Client: The target is a sulfurtransferase TusA family protein from Piscirickettsiaceae: MPEALEIDATGLKCPMPVIKLQQQVRRCEPGQLLKLLTTDKAAEKDVRSWCRLNRHDFLSIETLSQHQLLTIRVNAKES

The starting nanobody, numbered sequentially along its chain, is: QVQLVESGGGLVQAGGTLKLSCAASGSTSGLAYMAWYRQAPGKQRELVASILIPGLIKYADSVKGRFTISKDNAENTLYLRMNSLKPEDTAVYYCKAIEMEYDDYYDYWGQGTQVTVSS

Consultant: All structures and binding outcomes here are computed, not measured.

Client: Is the interaction likely to be reinforced by L52->D with L56->M, both in the binder's CDR2?

Consultant: No, it is likely undermined. L52 rests against target V18 and I19, and L56 against S49; the candidate has no reliable pose. A charge beside nonpolar residues may be costly, but the swaps aren't separated. The start remains the working design.

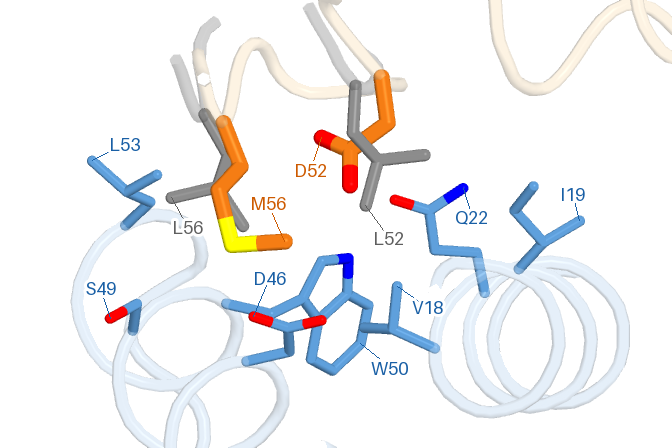
L52->D and L56->M near target V18, I19 and S49, with old side chains gray, new ones orange and target residues blue. In every panel, a dashed line is a polar contact in that particular model; the description keeps to bonds found in a majority of the models.

Client: Is the candidate with L56->V and, in CDR3, Y105->R a poorer predicted binder than the working design?

Consultant: Yes, a poorer one, so both swaps are dropped. L56 meets target S49 and Y105 meets M16, but the altered binder cannot be placed with confidence. Valine has less reach and arginine is an awkward partner for methionine; either could matter.

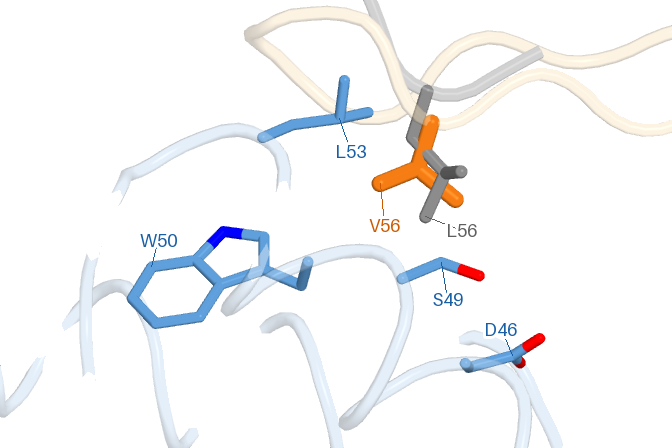
L56->V near target D46, S49, W50 and L53.

Client: Do Y33->W in CDR1 and P54->L in CDR2 disrupt the modelled association?

Consultant: No, association is promoted, and both enter the working design. W33 covers target P15 and I19, as tyrosine did. P54 touched only target N54, whereas leucine lies against Q22, R26 and W50, and its backbone hydrogen-bonds to Q22 and N54. Replacing proline frees a backbone NH, which may help. Binder A32 gains a backbone hydrogen bond to Q22, while binder D103 loses its salt bridge to R27. This candidate alone cannot divide the credit.

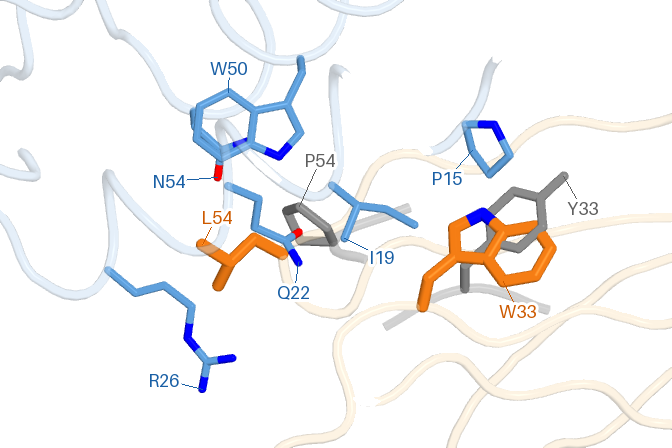
Y33->W and P54->L with target P15, I19, Q22, R26, W50 and N54.

Client: Say what L52->Y is predicted to do to the interaction.

Consultant: It tightens it, and the tyrosine stays. Leucine by now touches target V18, I19, Q22 and W50. Tyrosine keeps the first two and trades the others for P15, while binder A32 reaches I19 and binder I98 settles on P15 and M16. A broad ring plausibly fits this nonpolar patch better.

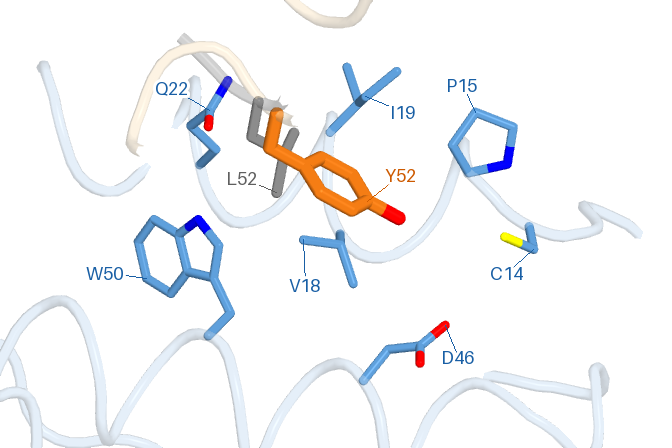
L52->Y among target P15, V18, I19, Q22 and W50.

Client: Does Y52->R enhance predicted binding?

Consultant: No, it reduces it sharply, so Y52 remains. No dependable pose replaces the ring's contacts with target P15, V18 and I19. Arginine is large enough, but probably brings a charge where nothing compensates for it.

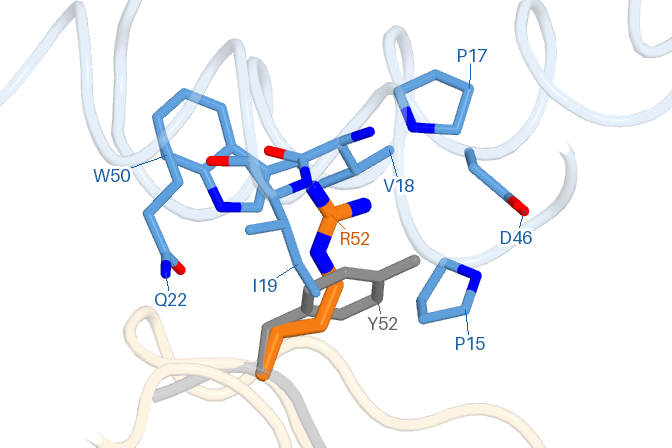
Y52->R, laid onto the earlier design's pose, near target P15, V18 and I19.

Client: In the model, does I53->L in CDR2 tighten or loosen the complex?

Consultant: It tightens the complex and is carried forward. Isoleucine only grazes target Q22 and R26, whereas leucine sits properly against R26. Moving the branch farther from the backbone may let it meet the arginine's hydrocarbon stem.

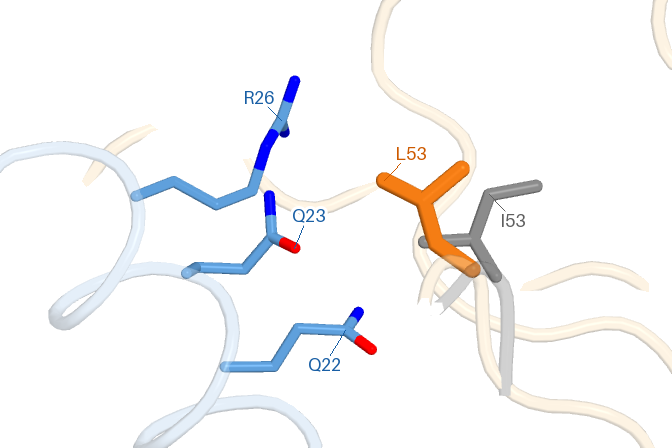
I53->L beside target Q22, Q23 and R26.

Client: Is the interaction likely to be reinforced by M100->S in CDR3?

Consultant: No, it is likely left about as is, and M100 stays. Methionine spans target I19, K20 and Q23; serine touches only Q23. Binder D103 regains its salt bridge to R27 and Y105 reaches I19, while binder A32 leaves I19 and I98 leaves M16. These shifts may cancel, and methionine's bulk seems dispensable.

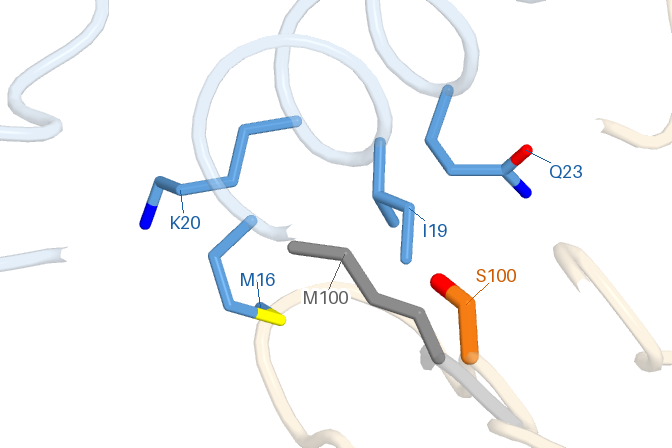
M100->S near target M16, I19, K20 and Q23.

Client: Is the M100->E candidate a poorer predicted binder than the working design?

Consultant: No, it is a better one, and becomes the working design. Glutamate also gives up target I19 and K20, but hydrogen-bonds to Q23 and forms a salt bridge with R27. Binder L54 picks up R26 and Y105 picks up I19, which A32 loses. Since serine changed little, the gain probably comes from an acid long enough to reach these polar partners.

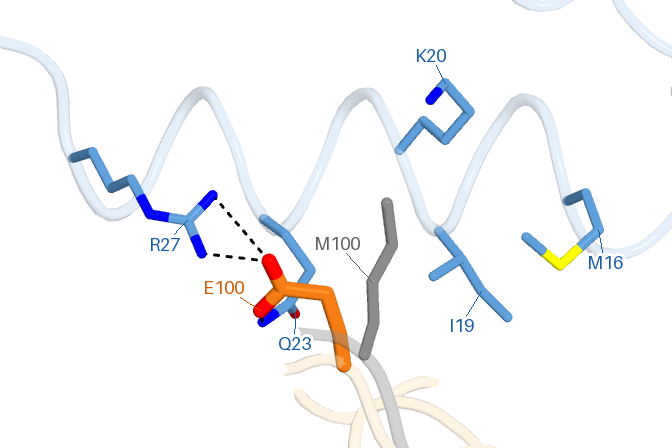
M100->E with target I19, K20, Q23 and R27.

Client: Does L56->Y, together with I98->L in CDR3, disrupt the modelled association?

Consultant: Yes, severely, and neither is kept. Y56 retains leucine's contacts with target S49 and W50 and adds a hydrogen bond to D46. However, L98 holds P15 and I19 without isoleucine's contact with M16. Binder L54 loses R26 and its backbone bond to target N54, and binder A32 shifts from Q23 to I19. A new hydrogen bond may not repay an unsettled interface, though neither swap can be singled out.

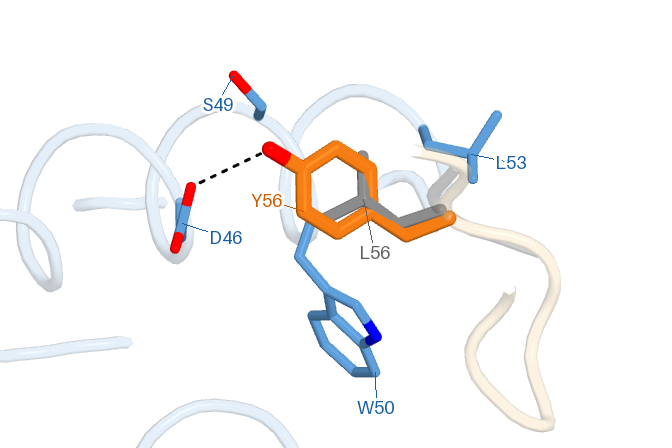
L56->Y near target D46, S49, W50 and L53.

Client: Say what Y52->D does to the predicted interaction.

Consultant: It loosens it greatly, leaving no credible pose, so the tyrosine stays. Aspartate is short and charged, and presumably can neither cover target P15, V18 and I19 nor shed its water cheaply beside them.

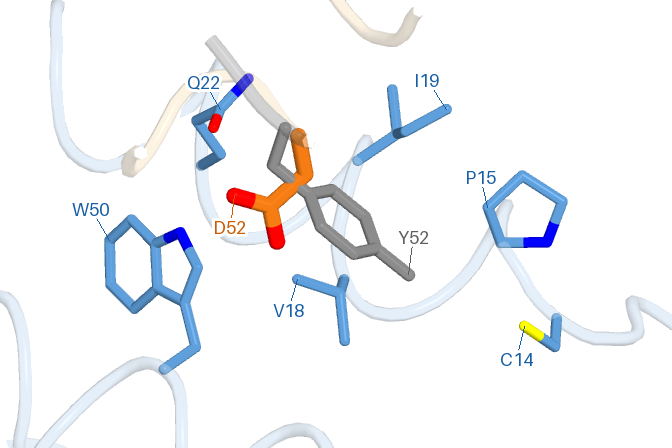
Y52->D, laid onto the earlier design's pose, near target P15, V18 and I19.

Client: Does Y52->G enhance binding in the model?

Consultant: No, it reduces it markedly and is set aside. With the ring gone from target P15, V18 and I19, the binder's placement is uncertain. Glycine adds no charge, so this position apparently needs nonpolar bulk as well as neutrality.

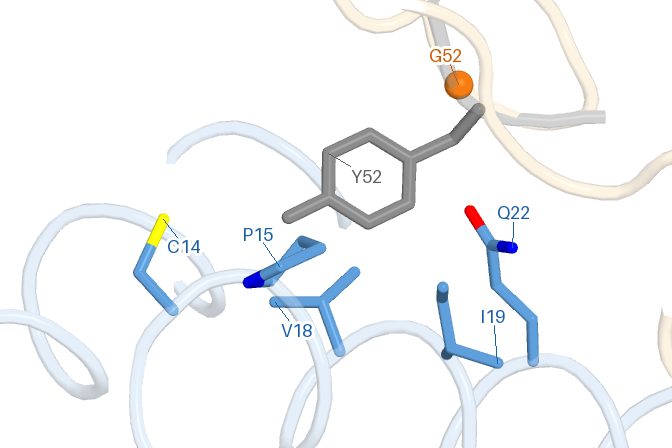
Y52->G near target C14, P15, V18, I19 and Q22.

Client: In the model, does A32->M in CDR1 tighten or loosen the complex?

Consultant: It loosens it considerably, so A32 remains. Methionine keeps alanine's backbone bond to target Q22 and contact with Q23, and adds packing against I19 and Q22. Binder D103 bridges to R27, while binder L54 loses R26. The contacts don't explain so large a drop, though crowding is possible.

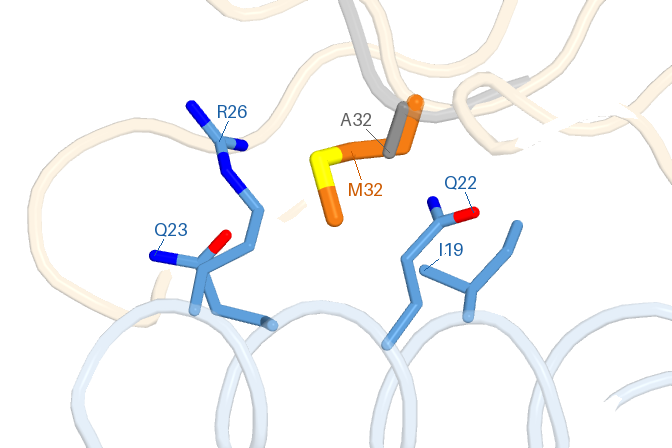
A32->M beside target I19, Q22, Q23 and R26.

Client: Is the interaction likely to be reinforced by reverting with W33->Y?

Consultant: No, it is likely left much the same, and W33 is retained. Either ring covers target P15 and I19, although binder I98 slips off P15 with tyrosine. This suggests that P54->L supplied most of the earlier joint gain, though the surrounding residues have since changed.

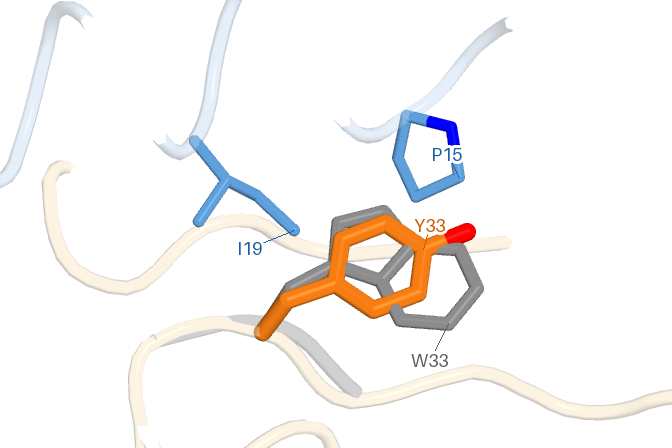
W33->Y against target P15 and I19.

Client: Is the candidate with W33->M and I98->M a poorer predicted binder than the working design?

Consultant: Yes, far poorer, and it is discarded. W33 and I98 share target P15 and I19, with I98 also on M16; the two methionines yield no trustworthy pose. Flexible chains may fill this space less well than a ring and a branched residue, but their separate effects are unknown.

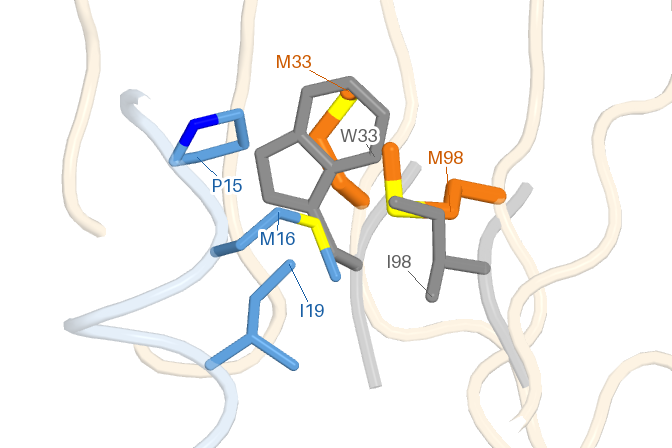
W33->M and I98->M near target P15, M16 and I19.

Client: Does Y52->R disrupt the modelled association when tried on the present working design?

Consultant: Yes, drastically again, so Y52 stays. The packing on target P15, V18 and I19 gives way to an unresolved pose. Having L53 and E100 in the binder apparently cannot offset a charge on this patch.

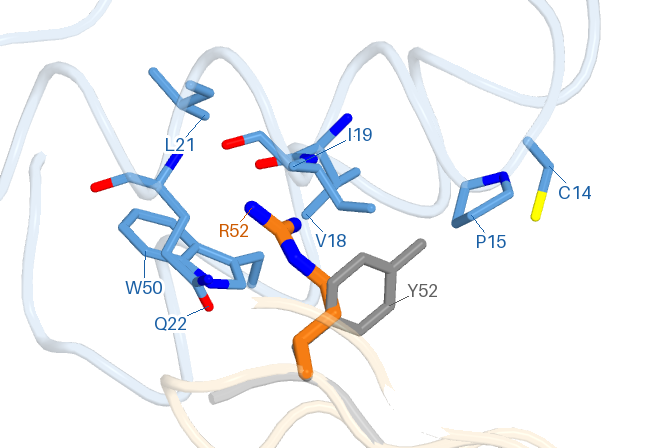
Y52->R, laid onto the earlier design's pose, near target P15, V18, I19 and W50.

Client: Say what Y52->K with L53->F is predicted to do to the interaction.

Consultant: The pair loosens it greatly, and neither is adopted. Binder Y52 covers target P15, V18 and I19, while binder L53 rests on R26 and bonds to Q22 through its backbone. The candidate has no convincing pose. Lysine is the natural suspect, given the other charges tried at 52, but phenylalanine isn't tested alone.

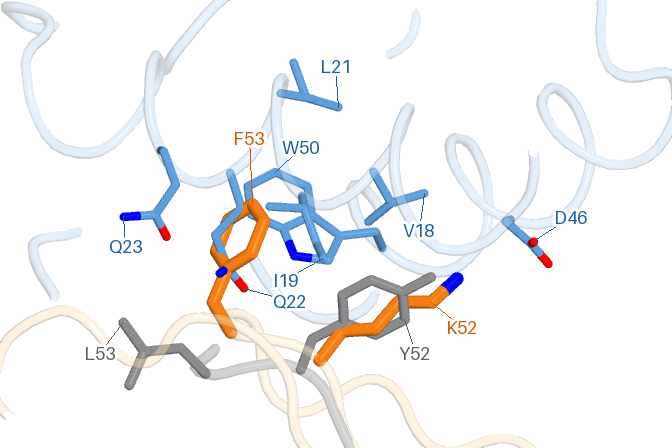
Y52->K and L53->F, laid onto the earlier design's pose, near target V18, I19, Q22 and Q23.

Client: Which design comes out best overall?

Consultant: The one carrying Y33->W, L52->Y, I53->L, P54->L and M100->E. It is predicted to bind far better than the start, with a confidently modelled interface. Its sequence is: QVQLVESGGGLVQAGGTLKLSCAASGSTSGLAWMAWYRQAPGKQRELVASIYLLGLIKYADSVKGRFTISKDNAENTLYLRMNSLKPEDTAVYYCKAIEEEYDDYYDYWGQGTQVTVSS

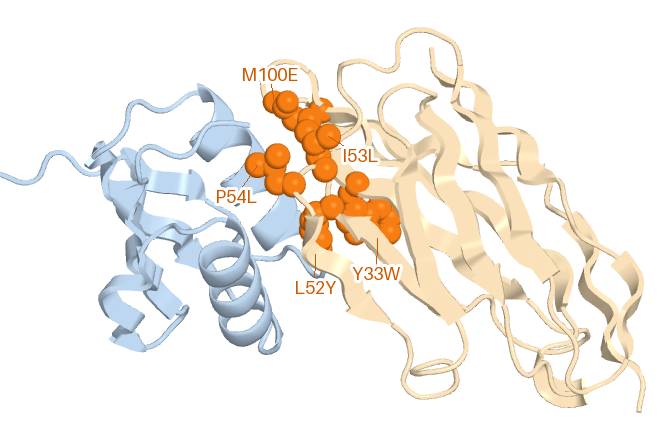
The whole final complex, with the target pale blue, the binder pale orange and side chains that differ from the start as orange spheres.

Client: What does this target want from a binder?

Consultant: The predictions favor nonpolar cover over target P15, M16, V18 and I19. That means tyrosine at binder position 52 and tryptophan or tyrosine at 33, supported by I98 and Y105, which are only ever changed in paired swaps.

They also favor leucines at binder 53 and 54, which lie against target R26 and, for 54, W50. Their backbones join that of binder A32 in hydrogen-bonding to Q22. At binder 100, glutamate is preferred, reaching target Q23 and R27. Binder L56 rests on S49 and W50, while binder K58 and D103 form salt bridges with target D46 and K20, respectively, though neither bridge is tested directly.

The predictions argue against charge or glycine at binder 52, methionine in place of the small A32, and the paired replacements tried at 56 and 98 or at 33 and 98. Extra contacts alone do not ensure better modelled binding.